# Varying an antibody against an archaeal HemS/ChuX protein

The target is an archaeal protein containing a haemin-degrading HemS/ChuX domain. The site in question is mostly loops, with a stretch of helix alongside.

Target sequence: MLFDLLSDIVKIDDVLLIIKNNVAVSETRSNSLSIRQKEKWITIGDNDGPSHMHINSELITHAEFVEEQKPDLISFSIRFYDQNQERVIGAFFTKMYDLNNHLVVGRKKIYDDLNQKYGSKIKF

Starting antibody Fv: VH: QITLKESGPTLVKPTQTLTLTCTFSGFSLSTSGVVVSWIRQPPGKALEWLALINSNDKKFNNPSLKSRLTVTKDTSKNQVVLTMTNMDPVDTATYYCARVVYGAALDYWGQGTLVTVSS VL: DIQMTQSPSSLSTSVGDRVTITCRASQGIYNQLAWYQQKPGKAPKLLIYETTKLQSGVASRFSGSGSGTDFTFTISSLQPEDVATYFCQQGYSYTITFGQGTKLEIK

Here is the predicted structure of the unmutated complex.
């Protein structure tokens, strides 16, 4: 379930995978990234590539699809949480709007199709 | 019926600045929020997108030309203006303005104006 | 920048034939693809936007299909007035780009 969802996300271009703490924010764009799992560890990106991350699948307890109204647009994301309800990874869809601020309908459909496939709130 | 028309000089010397104006006609566009893009086509060659200013006043320029391009709009006159600095003979082309719609498609085009850059 | 590659670069065929032109994007662009017709000495004319949607006033013999990176433009039965150059264009990225064009002639 978790690996399948992350694999589906990584196949979509122009998604920002965000990990942040009190000091720093790391943003990795999904384009051209691989994904694999060995035991509990999910790896996104090649170890020899310009960036990669290792995700402890046992520590992610749930996820949800979030549409958040911002001043100029709606932000579309899939957010992953630990047992303390802390967001540990965010997948934020960029380029949901064209140059003239029209929603890219085909890209919204991809987000909606994933939401339908997994449900809006997901337990692992 | 929406029409667009390009106006400006047809002959420009190298190093000069080109200023082109796109004027809408057919109805008042000040209330519709029309968005216009500039495109050029060298003789016998492919179309090249130049610049636009969107309905939120955000400007987008072709990155290969970005330092040379300025786009502004005057909604009271139904006009969009392109300024391109440091013209060179390779910039000889037909210059078009066109209306931007869904998917950044260009549904109505002006007739175009040929700008020749020559000494 | 997203590069748009059209095929073929030129095509010569007969009135009544089915015409197919393809366009490939260097990156996925969803349905954000348009097709244009340009006759000599004239501005381009929008035929199809958002991959499949026919612009108002455009003949029904024109159609578009595809998704992602691979797109096809079709004239179901070529007419004499369809002699022109045809361009694809993507509008997904914040740099609009065009295909190099396909010159269509009647032999």
């Amino acid at each position: 379930m978790l690996f399948d969802l992350l694999s589906d996300i990584v196949k979509i271009d122009d998604v920002l995978l965000i990990i942040k703490n009190n000091v720093a924010v790391s943003e990795t764009r999904s384009n051209s990234l691989s994904i694999r799992q060995k035991e509990k560890w999910i790896t996104i990106g090649d170890n020899d590539g310009p960036s990669h991350m290792h995700i402890n699948s046992e520590l992610i307890t749930h996820a949800e699809f979030v549409e958040e109204q911002k001043p100029d647009l709606i932000s579309f994301s899939i957010r992953f949480y630990d047992q303390n309800q802390e967001r540990v990874i965010g997948a934020f869809f960029t380029k949901m709007y064209d140059l003239n601020n029209h929603l890219v309908v085909g890209r919204k459909k991809i987000y909606d199709d994933l939401n339908q496939k997994y449900g809006s709130k997901i337990k692992f | 019926q929406i029409t667009l028309k390009e106006s400006g000089p047809t002959l420009v010397k190298p190093t000069q600045t080109l200023t082109l104006t796109c004027t809408f006609s057919g109805f008042s566009l000040s209330t519709s929020g029309v968005v216009v893009s500039w495109i050029r086509q060298p003789p016998g060659k492919a179309l090249e997108w130049l610049a636009l200013i969107n309905s939120n006043d955000k400007k987008f320029n072709n990155p290969s030309l970005k330092s040379r391009l300025t786009v502004t709009k005057d909604t009271s006159k139904n006009q969009v203006v392109l300024t391109m600095t440091n013209m060179d003979p390779v910039d000889t082309a037909t210059y078009y303005c066109a209306r931007v719609v869904y998917g950044a498609a260009l549904d109505y085009w002006g007739q175009g104006t040929l700008v020749t850059v020559s000494s | 920048d997203i590069q748009m590659t059209q095929s073929p670069s030129s095509l010569s065929t007969s009135v009544g034939d089915r015409v197919t032109i393809t366009c490939r994007a260097s990156q996925g662009i969803y349905n954000q693809l348009a097709w244009y017709q340009q006759k000599p000495g004239k501005a381009p004319k929008l035929l199809i936007y958002e991959t499949t949607k026919l612009q108002s006033g455009v003949a029904s013999r024109f159609s578009g299909s595809g998704s992602g990176t691979d797109f096809t433009f079709t004239i179901s039965s070529l007419q004499p007035e369809d002699v022109a150059t045809y361009f694809c264009q993507q509008g997904y990225s914040y740099t609009i780009t065009f295909g190099q064009g396909t010159k269509l002639e009647i032999k």

Antibody residues carry H: for the heavy chain or L: for the light chain, numbered sequentially along each, and residues without a prefix belong to the target. The site's loops include Asp14, Lys95, Asp98 through His102, and Val104, while the helix supplies Gly106, Arg107 and Ile110.

All structures and outcomes here are computed, and none has been tested in the lab. Each candidate is made from the current lead, initially the starting Fv, and compared with it.

## L:Y92D and L:Y94E

Problem: In CDR-L3, L:Tyr92 hydrogen-bonds to Asp14 and rests against it, Lys95 and Arg107. L:Tyr94 bonds to the Tyr97 backbone and contacts Asp98 and Leu99. Do L:Y92D and L:Y94E leave predicted binding better or worse?

Solution: Far worse, with no reliable placement of the antibody. Losing both rings while bringing negative charge near Asp14 and Asp98 is a likely cause.

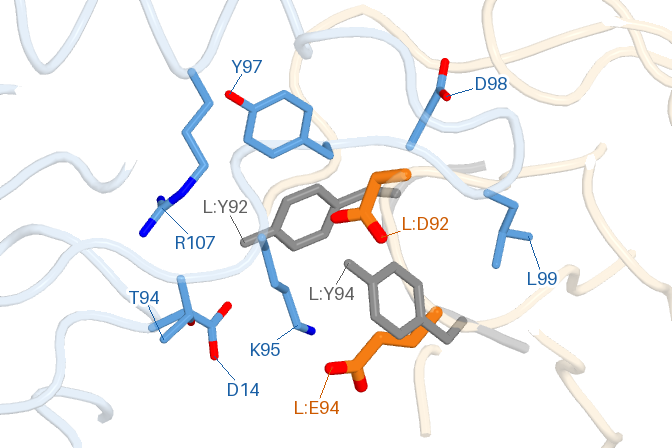
L:Y92D and L:Y94E near Asp14, Asp98 and Arg107, with old side chains gray, new ones orange and target residues blue. In every panel, a dashed line is a polar contact in that particular model; the discussion ignores those that don't recur across predictions.

## H:G103H and L:Y92R

Problem: H:Gly103 in CDR-H3 bonds through its backbone to Asp98, and L:Tyr92 lies against Asp14, Lys95 and Arg107. Would modelled binding be better or worse after H:G103H and L:Y92R?

Solution: Much worse, apparently, and the complex becomes uncertain. Arginine may repel Lys95 and Arg107, or histidine may crowd the glycine's spot.

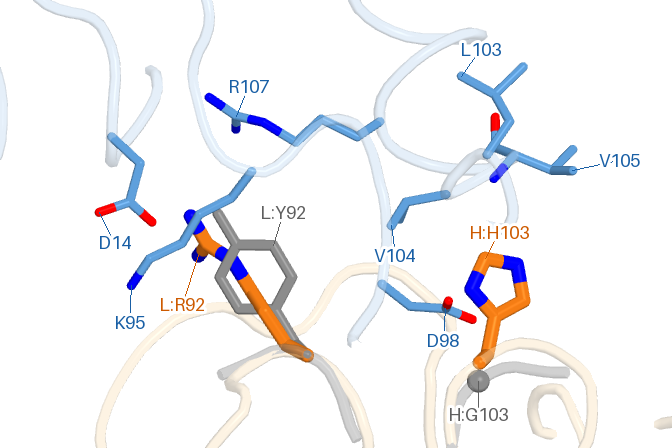
L:Y92R and H:G103H laid onto the lead's pose, near Asp14, Lys95, Asp98 and Arg107.

## L:I96L

Problem: L:Ile96 in CDR-L3 sits against Leu99. Is the target predicted to be bound less tightly after L:I96L?

Solution: No, more tightly, and this candidate becomes the current lead. Leucine meets the same Leu99, so the contacts alone don't explain the gain. Perhaps branching farther from the backbone gives a snugger hydrophobic fit.

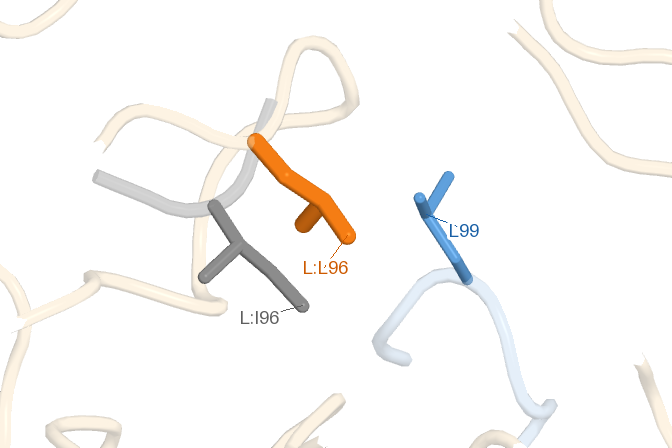
L:I96L beside Leu99.

## L:S93Y

Problem: L:Ser93 in CDR-L3 only grazes Lys95 and Leu99. What happens to predicted affinity when L:S93Y is introduced?

Solution: It falls steeply, and no convincing complex emerges. Light contact need not mean spare room, and the ring may be too large for this part of the loop.

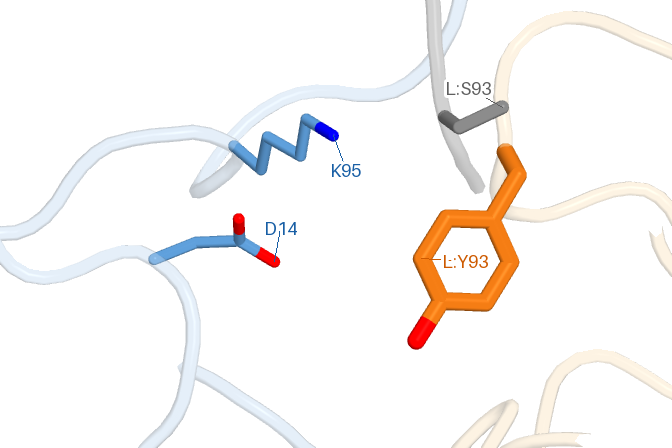
L:S93Y near Asp14 and Lys95.

## L:Y92H and L:Y94F

Problem: L:Tyr92 bonds to Asp14 and L:Tyr94 to the Tyr97 backbone, and both touch Lys95. Do L:Y92H and L:Y94F leave computed binding better or worse?

Solution: Far worse, with the binding geometry unresolved. Both positions remain aromatic, so a ring alone seems insufficient. Histidine's shorter reach or the missing hydroxyls could be responsible.

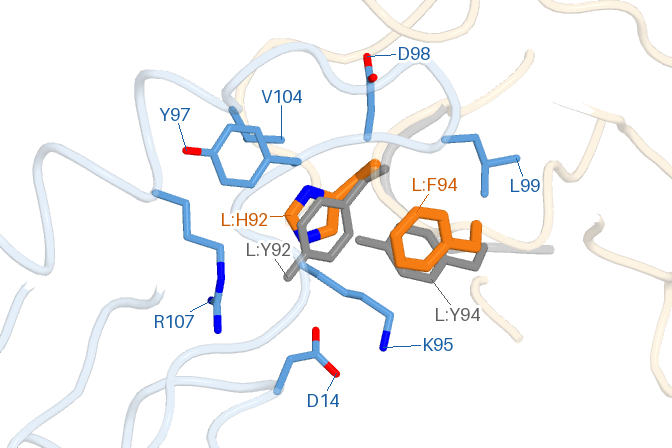
L:Y92H and L:Y94F laid onto the lead's pose, near Asp14, Lys95 and Tyr97.

## L:Y92W

Problem: Besides bonding to Asp14, L:Tyr92 nestles against Lys95, Val104 and Arg107. Would the antibody be expected to bind better or worse after L:Y92W?

Solution: Much worse, and it finds no dependable position on the target. This lone replacement shows that the position is sensitive, plausibly because tryptophan's double ring is too broad and cannot reproduce the bond to Asp14.

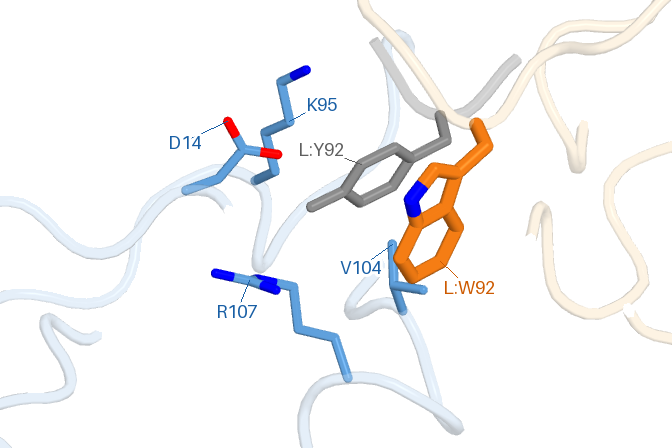
L:Y92W among Asp14, Lys95, Val104 and Arg107.

## H:V35G and L:S93G

Problem: H:Val35 in CDR-H1 leans on Asn100, while L:Ser93 skims Lys95 and Leu99. Will the modelled grip loosen after H:V35G and L:S93G?

Solution: No, it tightens, and both glycines join the current lead. The H:Gly35 backbone bonds to Asn100, and L:Gly93 bonds backbone to backbone with Leu99. H:Gly33 gains bonds to Asn100 and His102, and L:Gln32 to Asp98, although L:Tyr94 lets go of Tyr97, Asp98 and Leu99. Trimming side chains may let the target loop settle closer, but neither replacement can be credited alone.

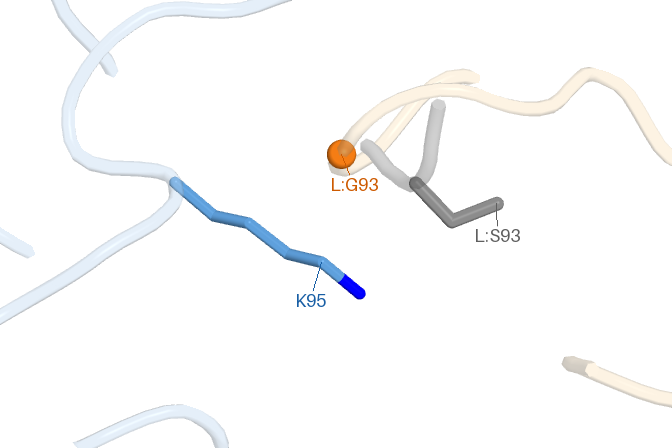
L:S93G beside Lys95.

## L:L96K

Problem: L:Leu96 makes a hydrophobic contact with Leu99. What happens to computed affinity with L:L96K?

Solution: It drops sharply, leaving no trustworthy pose. Lysine probably pays heavily for burying its charge against a nonpolar side chain.

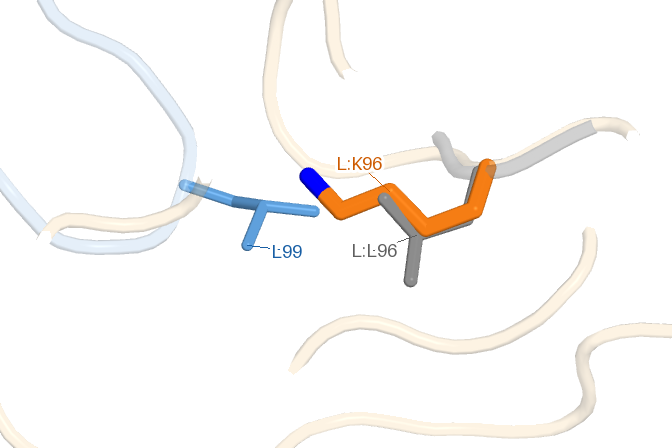
L:L96K laid onto the lead's pose, beside Leu99.

## H:N56F and L:Y92W

Problem: H:Asn56 in CDR-H2 hardly reaches Asn101, and L:Tyr92 still bonds to Asp14. Do H:N56F and L:Y92W leave predicted binding better or worse?

Solution: Far worse. Phenylalanine settles against Asn101 and tryptophan keeps Lys95, Val104 and Arg107, but Asp14 loses its bonds to both this position and L:Gln27. The L:Gln32 bond to Asp98 also goes. Tryptophan is the likelier culprit, given its effect alone.

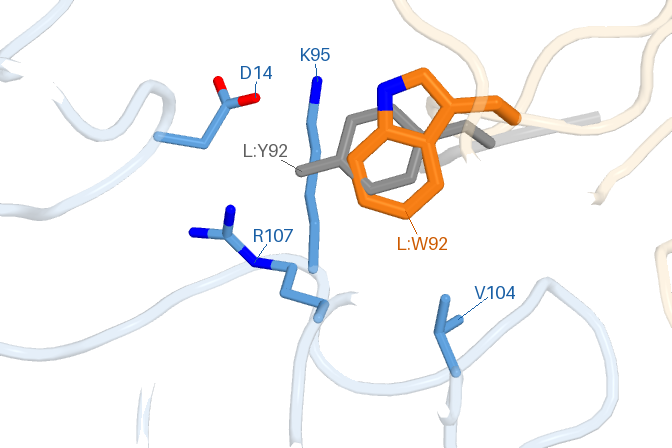
L:Y92W with Asp14, Lys95, Val104 and Arg107.

## H:Y102K

Problem: H:Tyr102 in CDR-H3 lies against His102. Would the antibody bind better or worse in the model after H:Y102K?

Solution: Neither, predicted binding is similar, and the current lead keeps its tyrosine. Lysine still touches His102, which suggests that a ring is optional here. H:Gly103 regains its bond to Asp98, while L:Gln32 and L:Gly93 lose theirs to Asp98 and Leu99.

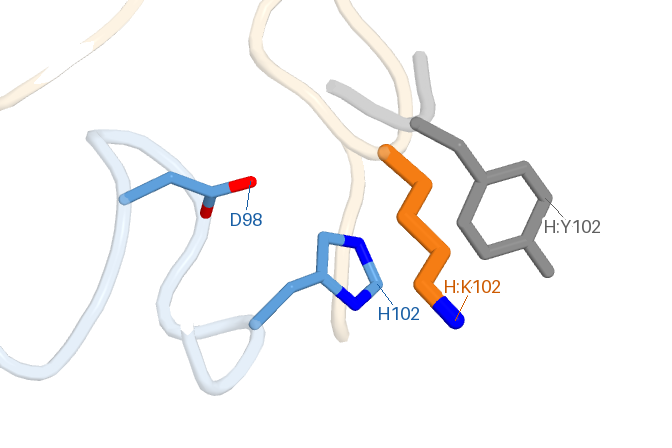
H:Y102K near Asp98 and His102.

## H:V100S and L:Y30D

Problem: H:Val100 in CDR-H3 touches Asn100 and bonds to it by its own backbone. L:Tyr30 in CDR-L1 covers Val104, Gly106, Arg107 and Ile110, bonding to Arg107. Is looser binding expected after H:V100S and L:Y30D?

Solution: Yes, predicted binding weakens. Serine adds a bond to Asn100 and aspartate bonds to the Arg107 backbone, but the packing against Arg107 and Ile110 disappears. Uncovering the helix may cost more than the new bonds return.

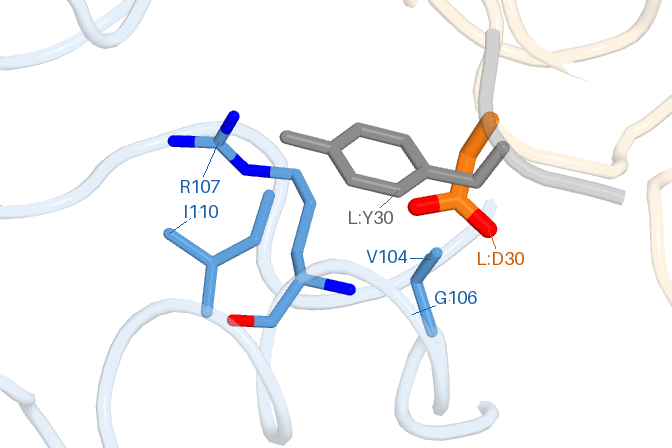
L:Y30D beside Val104, Gly106, Arg107 and Ile110.

## H:V34S and L:G93W

Problem: H:Val34 in CDR-H1 just brushes Asn100, and L:Gly93 shares a backbone bond with Leu99. What happens to modelled affinity with H:V34S and L:G93W?

Solution: It plunges, and the antibody cannot be placed with confidence. Crowding by tryptophan would echo L:S93Y, though the serine may contribute.

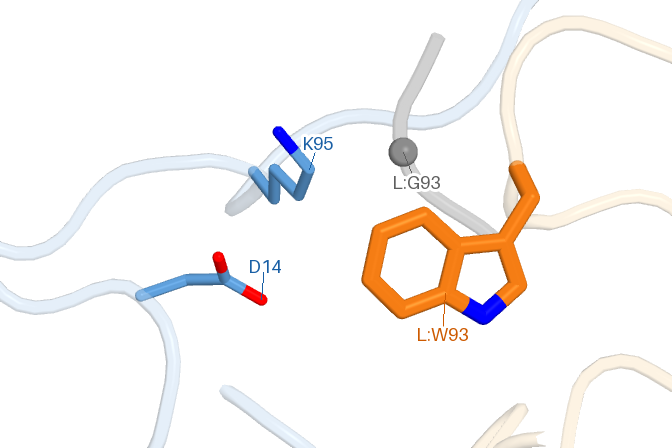
L:G93W near Asp14 and Lys95.

## L:Y92F and L:Y94T

Problem: L:Tyr92 bonds to Asp14 and contacts Lys95, Val104 and Arg107, while L:Tyr94 now rests only on Lys95. Do L:Y92F and L:Y94T leave expected binding better or worse?

Solution: Neither, it is predicted to be about equal, so the current lead stands. Phenylalanine keeps Lys95 and Val104 but loses Asp14, and threonine only grazes Leu99. The Asp14 bond therefore looks dispensable here, perhaps because the ring shape is preserved and L:Asn31 gains a bond to the Gly106 backbone.

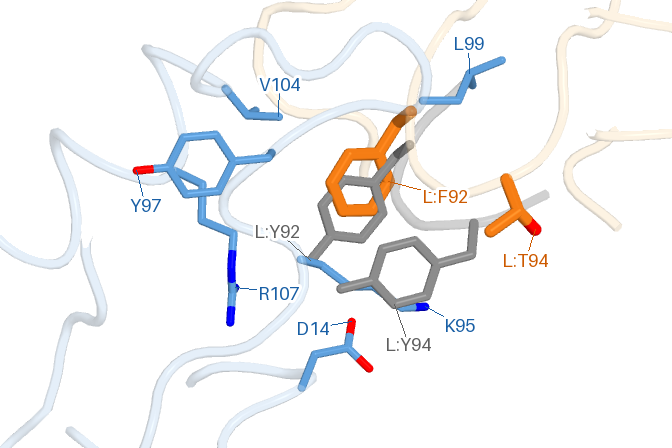
L:Y92F and L:Y94T near Asp14, Lys95, Leu99 and Val104.

## H:G35E and H:A104F

Problem: The H:Gly35 backbone bonds to Asn100, and H:Ala104 in CDR-H3 scarcely meets Asp98 and Leu99. Would computed binding be better or worse after H:G35E and H:A104F?

Solution: Much worse, apparently, with no well-defined complex. Either large side chain could obstruct the target loop, and glutamate may also be repelled by Asp98.

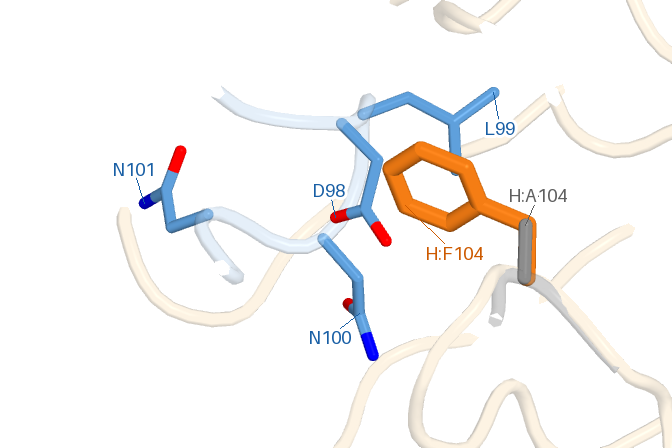
H:A104F laid onto the lead's pose, near Asp98, Leu99 and Asn100.

## H:G35T and H:A104N

Problem: Again, H:Gly35 bonds to Asn100 and H:Ala104 sits at the fringe of Asp98 and Leu99. Is the target predicted to be held less tightly after H:G35T and H:A104N?

Solution: No, more tightly, making this the current lead. Threonine hydrogen-bonds to Asn100, while asparagine fits against Asp98 and Leu99 and bonds to the Leu99 backbone. H:Gly103 recovers its Asp98 bond, though H:Gly33 and H:Asn54 lose their bonds to the loop. Compact polar side chains seem to suit this space, but their separate contributions are unknown.

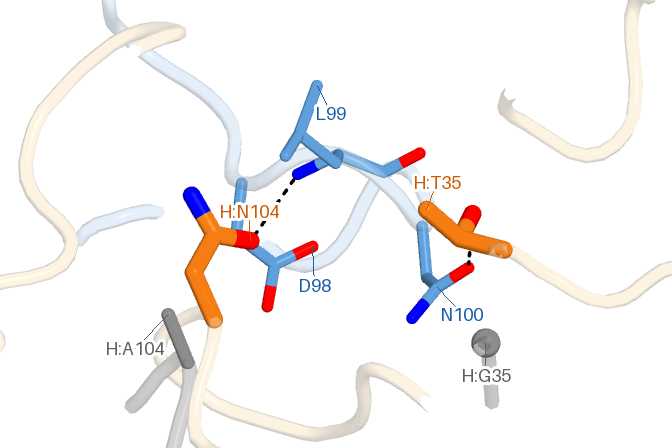
H:G35T and H:A104N around Asp98, Leu99 and Asn100.

## L:G93F and L:Y94A

Problem: L:Gly93 now only skims Lys95 and Leu99, and L:Tyr94 leans on Leu99. What happens to predicted affinity when L:G93F and L:Y94A are introduced?

Solution: It falls. Phenylalanine contacts Lys95 and H:Thr35 picks up Leu99, but alanine hardly reaches that leucine. Lost tyrosine packing or strain from replacing glycine could explain the decline.

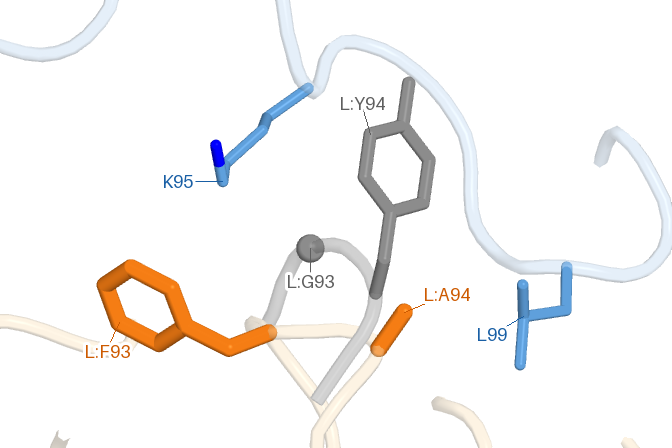
L:G93F and L:Y94A beside Lys95 and Leu99.

## H:G103V and H:N104K

Problem: The H:Gly103 backbone bonds to Asp98, while H:Asn104 touches Asp98 and bonds to the Leu99 backbone. Do H:G103V and H:N104K leave modelled binding better or worse?

Solution: Far worse, and no credible pose remains. Although lysine could in principle pair with Asp98, it may be too long here, and branched valine may distort the antibody loop.

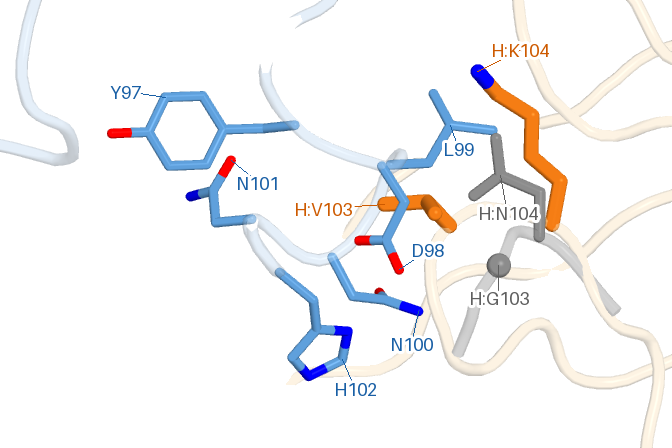
H:G103V and H:N104K laid onto the lead's pose, near Asp98, Leu99 and Asn100.

## What this target wants from a binder

The best design overall carries H:V35T, H:A104N, L:S93G and L:I96L relative to the start, and is predicted to bind far better.

Final sequence: VH: QITLKESGPTLVKPTQTLTLTCTFSGFSLSTSGVTVSWIRQPPGKALEWLALINSNDKKFNNPSLKSRLTVTKDTSKNQVVLTMTNMDPVDTATYYCARVVYGNALDYWGQGTLVTVSS VL: DIQMTQSPSSLSTSVGDRVTITCRASQGIYNQLAWYQQKPGKAPKLLIYETTKLQSGVASRFSGSGSGTDFTFTISSLQPEDVATYFCQQGYGYTLTFGQGTKLEIK

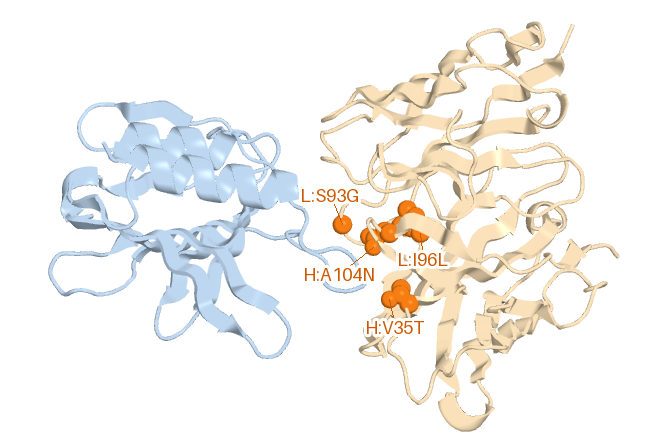
The final complex, with the target pale blue, the antibody pale orange and side chains that differ from the start as orange spheres.

The predictions favor a close fit around Asp98, Leu99 and Asn100. The Leu99 side chain suits nonpolar partners such as H:Leu52, H:Phe60 and the ring of L:Tyr94, and leucine is the best residue tried at L:96. Hydrogen bonds come from compact polar H:Thr35 and H:Asn104, and from the backbones of H:Val100 and H:Gly103.

Toward the helix, the predictions favor aromatic cover. L:Tyr30 spans Val104, Gly106, Arg107 and Ile110, while L:Tyr92 links Asp14 and Arg107. Phenylalanine at L:92 is tolerated alongside threonine at L:94, as is lysine on its own at H:102.

They argue against tryptophan at L:92, lysine at L:96 and large rings at L:93, where the best design has glycine. On the less direct evidence of paired replacements, they also discourage histidine or charge at L:92, aspartate at L:30, and long or bulky side chains at H:35, H:103 and H:104.